The target was an RNA-binding S4 domain-containing protein from Synechococcaceae.

Target sequence: MSAPPLELGLFLKWVAAVDTGGQAKLIIQDGQVLLNGVVETRRRKKLTLGDRITWRGRTWVVGDPLS

Starting nanobody, numbered sequentially along the chain: QVQLVESGGGLVQAGGSLRLSCAASGRTSSISRMGWFRQAPGKERDIVAAISWSNGSTYYADSVKGRFTISRDNAKNTVYLQMNSLKPEDTAVYYCNALQLLSGGRVVTLSWGQGTQVTVSS

Computed backbone of the complex, before any changes:
């Protein structure tokens, strides 16, 4: 059984200040999040290695867990 | 890079308890937090509980607050999830996850365990 796909909403719940369920969805749908420099409004958007996620001036890069 | 081994799942009747364990090995020095996610059939996977490696702060999903407790053993690089007062809706595959921060906190790497089944019968 492989790991589930990483979605933008789940990523933000895991890494960012939106620990209180539901806020990641609203923050993304409100257009506050950039994916690779472009506003992304879909919380279920699948992330891949090297994707850059920006919210409130902070940028995270999806790294390779095997390196 | 980081290996995660879960254990402790199984079949239990409603109202019962289980304790899940997740041992981390490999390059564990950059682990920032560890936690548990779950996915029931036909449902989105979602976070259940998490614990910060630096200060021990915890997070719980609303659906498990007061029933589940996450803890860690620093010497063993192991996290535990004590699950009390189990309900049929807690039935899911439970996945351990380790979040590593690299490059000054900018690069996020997630490592997943293979999952352990928890089944709660009524």
């Amino acid at each position: 059984m492989s790991a589930p796909p990483l979605e933008l909403g789940l990523f933000l719940k895991w890494v960012a200040a939106v620990d209180t369920g539901g806020q990641a969805k609203l923050i993304i749908q409100d257009g506050q999040v950039l994916l690779n420099g472009v506003v992304e409004t879909r919380r279920r958007k699948k992330l891949t290695l090297g994707d850059r996620i920006t919210w409130r001036g902070r940028t995270w890069v999806v790294g390779d867990p095997l390196s | 890079q980081v290996q995660l081994v879960e254990s402790g799942g199984g079949l239990v009747q409603a109202g019962g308890s289980l304790r899940l364990s997740c041992a981390a090995s490999g390059r564990t020095s950059s682990i920032s937090r560890m936690g548990w996610f779950r996915q029931a059939p036909g449902k989105e996977r979602d976070i259940v509980a998490a614990i910060s490696w630096s200060n021990g702060s915890t997070y719980y999903a609303d659906s498990v607050k007061g029933r589940f407790t996450i803890s860690r053993d620093n010497a063993k690089n192991t996290v535990y999830l004590q699950m009390n007062s189990l309900k049929p809706e807690d039935t899911a595959v439970y996945y351990c996850n380790a979040l590593q921060l690299l490059s000054g906190g900018r690069v996020v790497t997630l490592s997943w365990g293979q999952g352990t089944q928890v089944t709660v019968s009524s």

All structures and outcomes here were computed by comparing predicted interfaces, and none was measured.

## Variant 1

The binder changes were T58A in CDR2 and L99F and T109L in CDR3. T58 had no stable contact, L99 rested on the target's W14 and V15, and T109 on its P65. The set made the nanobody less sticky in the prediction. No reliable binding mode emerged to explain why, and the starting design remained the current lead.

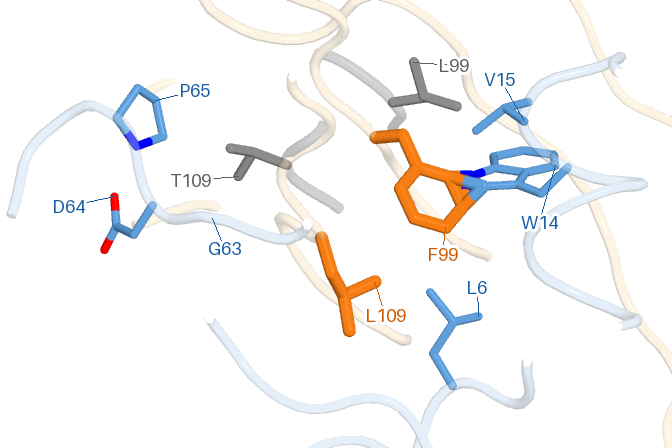
L99F and T109L near target W14, V15 and P65, with old side chains gray, new ones orange and target residues blue. The close-ups each come from a single predicted structure, whose polar contacts are dashed; some don't hold up in repeat predictions, and the text doesn't count them.

## Variant 2

R33G in CDR1 came with L99F and L110F. R33 had touched target W14 and hydrogen-bonded to its backbone, L99 lay on W14 and V15, and L110 on L6 and W14. Predicted binding was essentially unaffected, so nothing was kept. Both phenylalanines retained the leucines' contacts and F110 added target F11, while G33 only grazed W14. Extra aromatic packing may have offset the missing arginine.

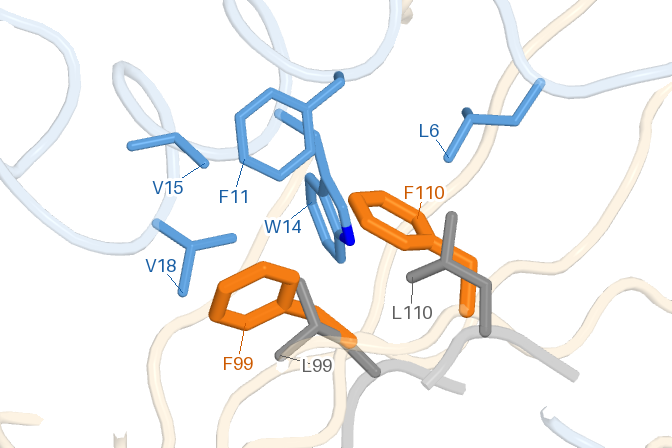
L110F and L99F with target L6, F11, W14 and V15.

## Variant 3

W53I altered a CDR2 residue with no lasting contact, and L110G removed the side chain covering target L6 and W14. Modelled binding stayed put, as did the current lead. I53 remained off the target, and some hydrogen bonds disappeared, but binder V107 reached target W60 and T109 reached W14. Neighbours apparently compensated for the leucine.

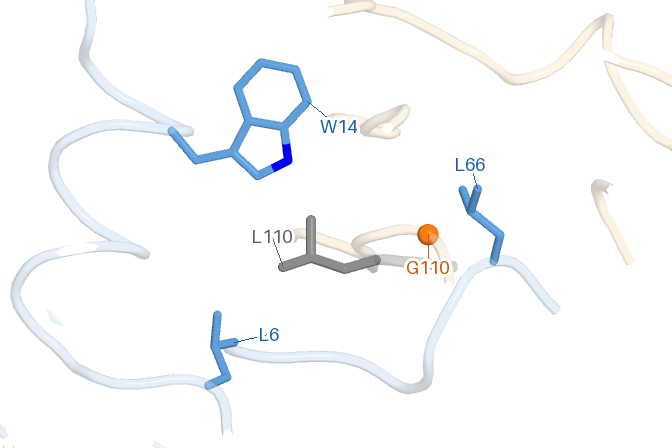
L110G with target L6, W14 and L66.

## Variant 4

A50G and T109S trimmed residues touching target W14 and P65, respectively. Relative to the current lead, the predicted interaction was neither stronger nor weaker, and the pair was dropped. G50 hardly reached W14, while S109 hydrogen-bonded to the target's D64 backbone, plausibly an even trade.

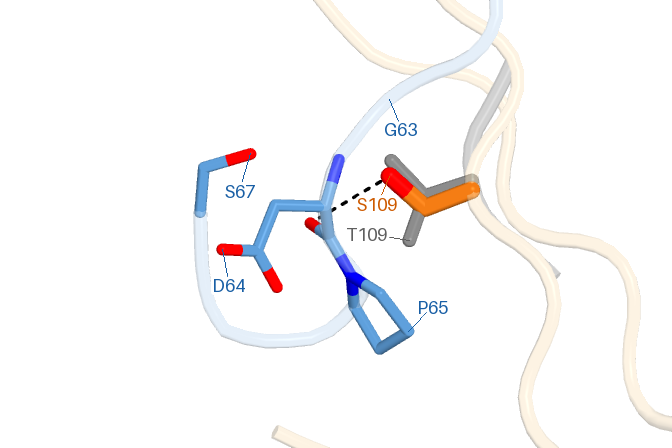
T109S beside target G63, D64 and P65.

## Variant 5

A50L, L99M and L110I changed three binder residues that all touched target W14, with L99 also on V15 and L110 on L6. The prediction classed this variant as strongly affinity-reducing, and it was discarded. Its placement was uncertain, so crowding around W14 is only a guess at the cause.

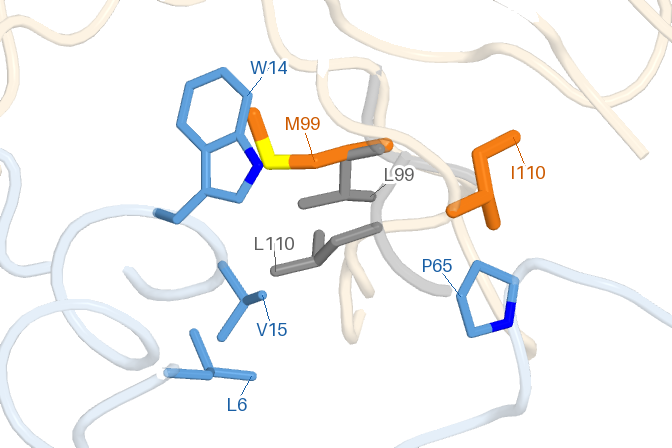
L99M and L110I laid onto the earlier design's pose, near target L6, W14 and V15.

## Variant 6

R33K replaced the arginine at target W14, and V108P a valine that lay against target F11, V15 and W60 and made backbone hydrogen bonds with V61 and G63. The pair left the binder less sticky in the model and was not kept. No dependable pose resulted. Proline lacks a backbone NH and could have disrupted that pairing, though the lysine may also have contributed.

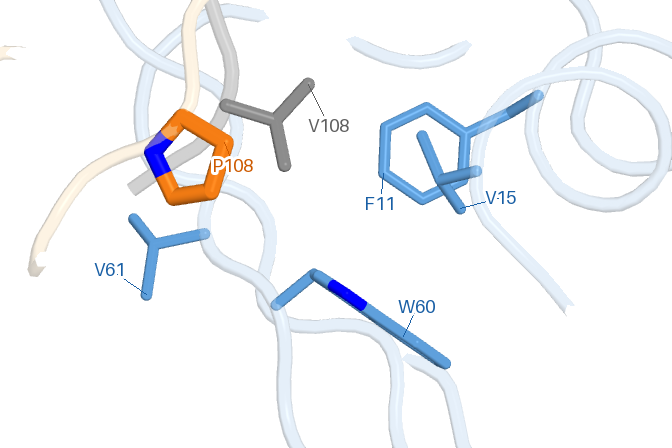
V108P laid onto the earlier design's pose, near target F11, V15, W60 and V61.

## Variant 7

R33L again replaced the arginine at target W14, while R106H changed a residue bonded to target V61 through its backbone. Here predicted binding suffered, and the current lead stood. The complex was too uncertain to interpret, although leucine cannot supply arginine's side-chain hydrogen bond.

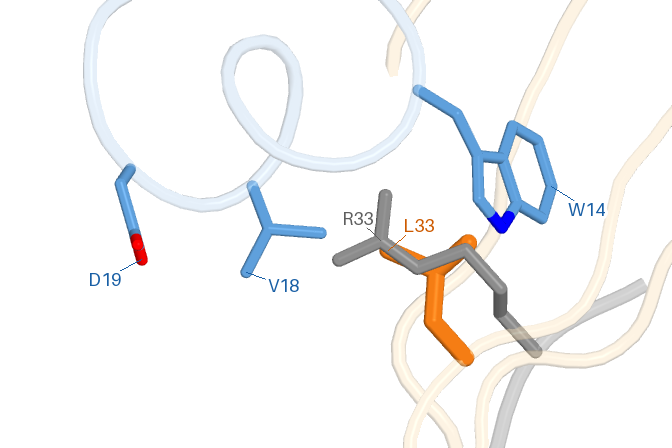
R33L near target W14, V18 and D19.

## Variant 8

A98W, G105L and R106I all fell in CDR3. A98 had no regular contact, while the backbones of G105 and R106 bonded to target R58 and V61, respectively. Computed binding went up, and this became the current lead.

The nanobody shifted, with L105 against target V61, I106 on W60 while retaining the V61 bond, and W98 just brushing W14. Binder A50 and N97 lost W14, but I47 gained target L10, and L110 gained T48 and V62. Greater hydrophobic coverage of the target's strand probably helped, though no change was isolated.

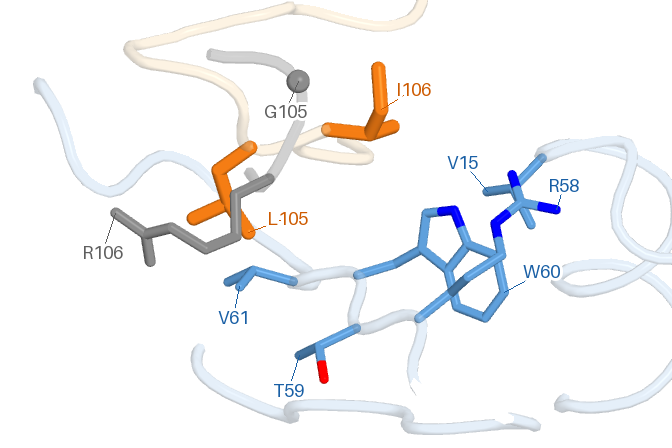
R106I and G105L along target R58, T59, W60 and V61.

## Variant 9

L105G restored glycine where leucine had touched target V61, alongside T109W and L110G. T109 was by then only skimming target G63, and L110 lay on L6, T48 and V62. Compared with the current lead, the modelled interaction was stronger, and all three changes were carried forward.

The pose moved again. W109 nestled among target A3, P4, L6, F11, W14, L47 and V62 and hydrogen-bonded to the P4 backbone, while G105 paired with the V61 backbone. The large indole seemed well suited to this hydrophobic pocket, and G110 may have made room for it.

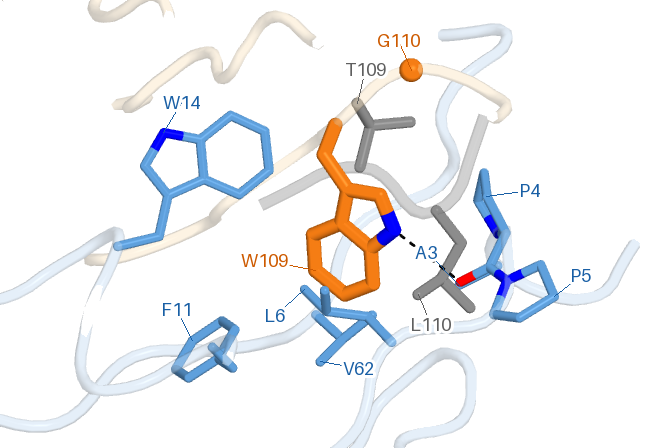
T109W and L110G among target A3, P4, L6, F11, W14 and V62.

## Variant 10

W98I replaced a residue marginally touching target W14, and V108A shortened one now lying along target G63, D64 and P65. The variant was predicted to be sharply affinity-reducing and was set aside. Both new residues contacted target L66, while binder W109 lost P4 and L47 and W112 lost its bond to the P5 backbone. The loop had probably slipped in its seat.

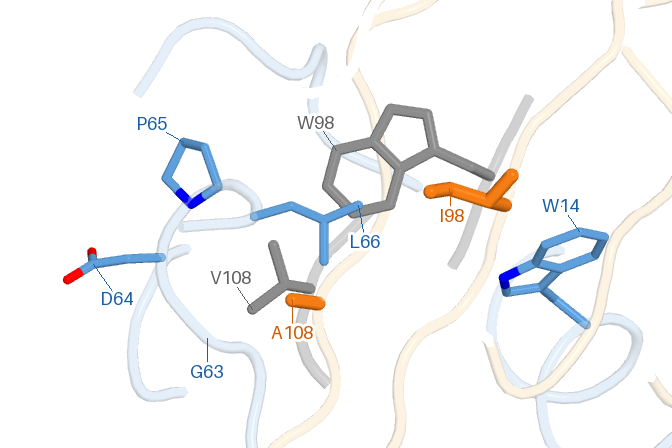
V108A and W98I with target W14, G63, D64, P65 and L66.

## Variant 11

N97D put a charge on a residue touching target W14, and V108F enlarged the one along G63 to P65. These made the binder less sticky by prediction, so neither was retained. Both kept their partners, but binder W109 lost target W14 and L47, and W112 again lost its P5 bond. Either the carboxylate or the added bulk could have unsettled the pocket.

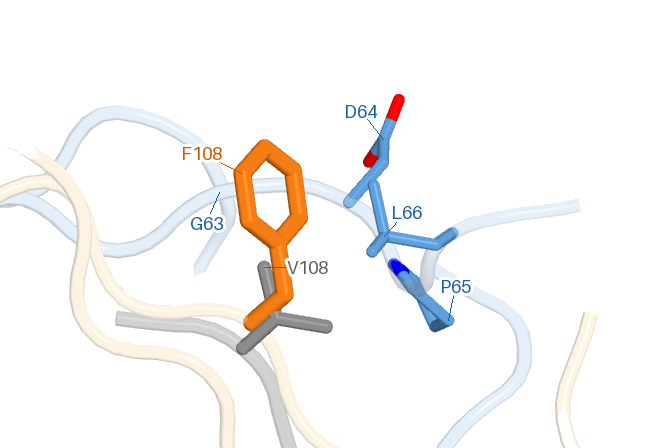
V108F along target G63, D64 and P65.

## Variant 12

R33H came with V107Q. R33 was bonded to the backbone of target W14 and V15. V107 held V108's original place, against target F11, V15 and W60 and paired with V61 and G63. Predicted binding suffered badly, leaving the current lead in place.

Q107 kept the backbone pairing and W60 but lost F11 and V15, while H33 touched target V18 without the arginine's bonds. A polar amide likely suited that greasy patch poorly, though the histidine may share the blame.

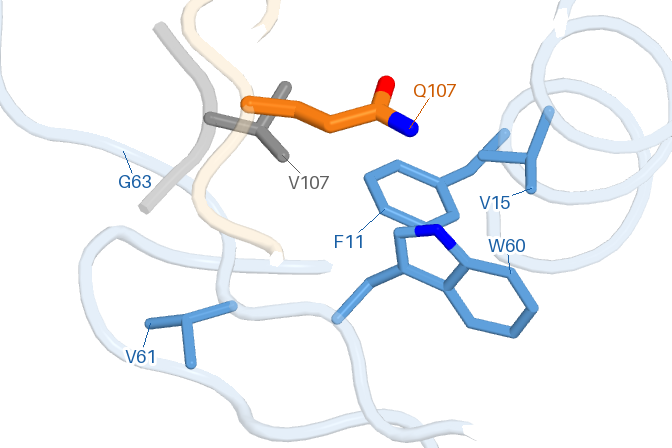
V107Q with target F11, V15, W60, V61 and G63.

## Variant 13

The changes were N97F, W98F and I106V. N97 rested on target W14, W98 grazed it, and I106 lightly touched V61 and G63. Modelled binding went down steeply, and the set was rejected. F97 still met W14, F98 had no stable contact, and V106 resembled its predecessor. Binder F37 lost target L10 and W109 lost its P4 bond, suggesting an indirect disturbance.

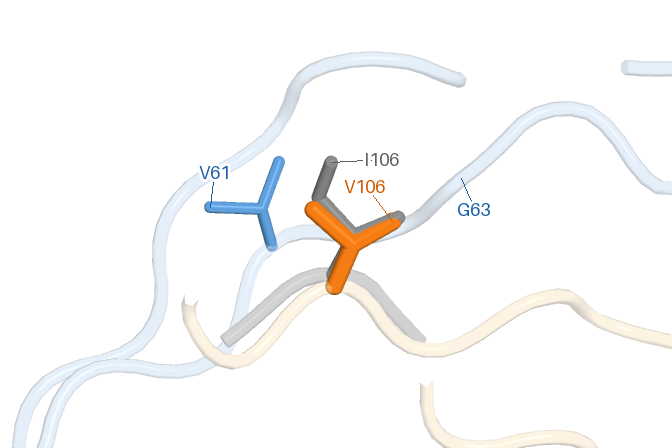
I106V near target V61 and G63.

## Variant 14

Y59S removed a CDR2 ring that lay on target A17, and S111A changed a residue just reaching target P4. Against the current lead, the predicted interaction was stronger, and both were adopted. S59 made no steady contact and A111 still only brushed P4, so the contacts did not explain the gain.

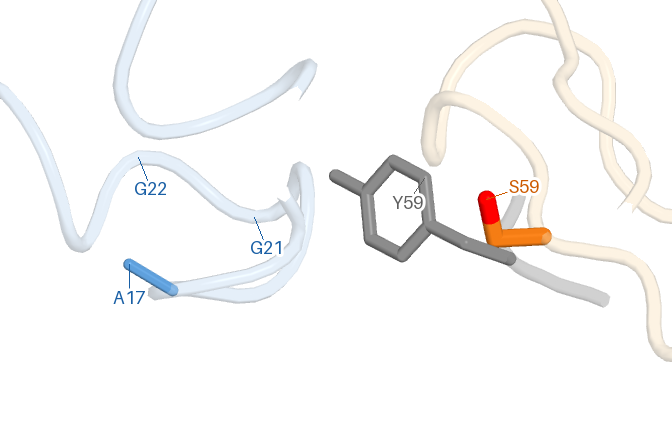
Y59S near target A17, G21 and G22.

## Variant 15

S52F and W53I changed CDR2 residues that had no consistent target contact. The pair was computed to be affinity-enhancing and joined the current lead. F52 settled on target A16, binder R33 gained packing on W14 and a bond to the K13 backbone, and R45 reached L10. Since I53 stayed clear of the target, the phenylalanine's nonpolar contact was the likelier cause, though it was not tested alone.

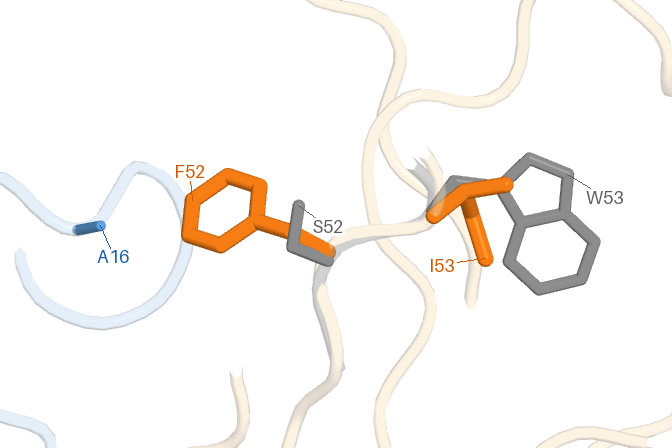
S52F and W53I near target A16.

## Variant 16

M34Y, F52M and G105L replaced residues that, respectively, grazed target W14, covered A16 and paired with the V61 backbone. The nanobody became less sticky in the prediction, and the changes were dropped. L105 kept the pairing and added packing on V61, but Y34 and M52 made no lasting contact, and the recent gains at binder R33 and R45 vanished. That fitted a useful role for F52, without clearing the other changes.

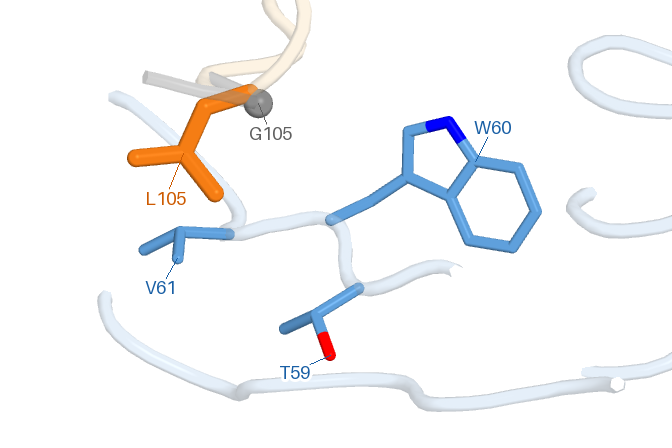
G105L beside target T59, W60 and V61.

## The resulting design

Variant 15 was the overall best, with a confidently modelled interface and far better predicted binding than the start. It carried S52F, W53I, Y59S, A98W, R106I, T109W, L110G and S111A.

Final sequence: QVQLVESGGGLVQAGGSLRLSCAASGRTSSISRMGWFRQAPGKERDIVAAIFISNGSTSYADSVKGRFTISRDNAKNTVYLQMNSLKPEDTAVYYCNWLQLLSGGIVVWGAWGQGTQVTVSS

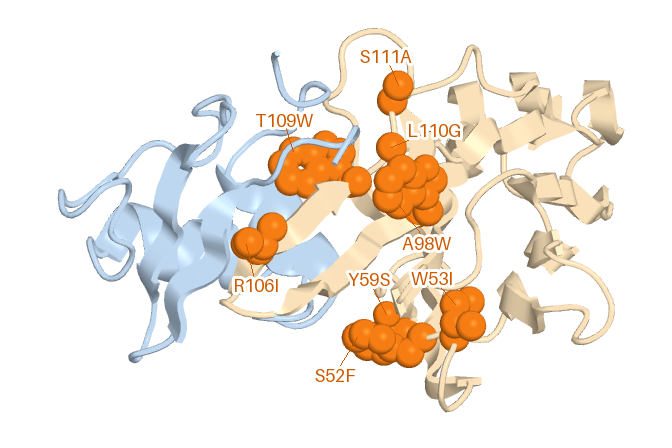
The whole final complex, with the target pale blue, the binder pale orange and side chains differing from the start as orange spheres.

The predictions favored hydrophobic coverage of the target's helix around W14, supplied by binder F37, I47 and L99, with an aromatic at 52 on target A16. In CDR3 they favored tryptophan at 109, followed by glycine, for the pocket at target P4, L6, F11 and V62. They also favored a compact nonpolar residue at 107 against F11, V15 and W60, and backbone pairing from 105 and 107 to target V61 and G63.

Polar contacts completed the modelled interface. Binder R33 bonded to the backbone of target K13 and W14, S59 bonded to T20, E44 formed salt bridges with R43 and R44, and D46 formed one with K13.

The predictions argued against a polar residue at 107, proline in the pairing segment, and replacing N97, W98 or V108 once W109 was seated. Swapping R33 never came with a gain. Every variant combined changes, so these preferences remained inferences about individual positions.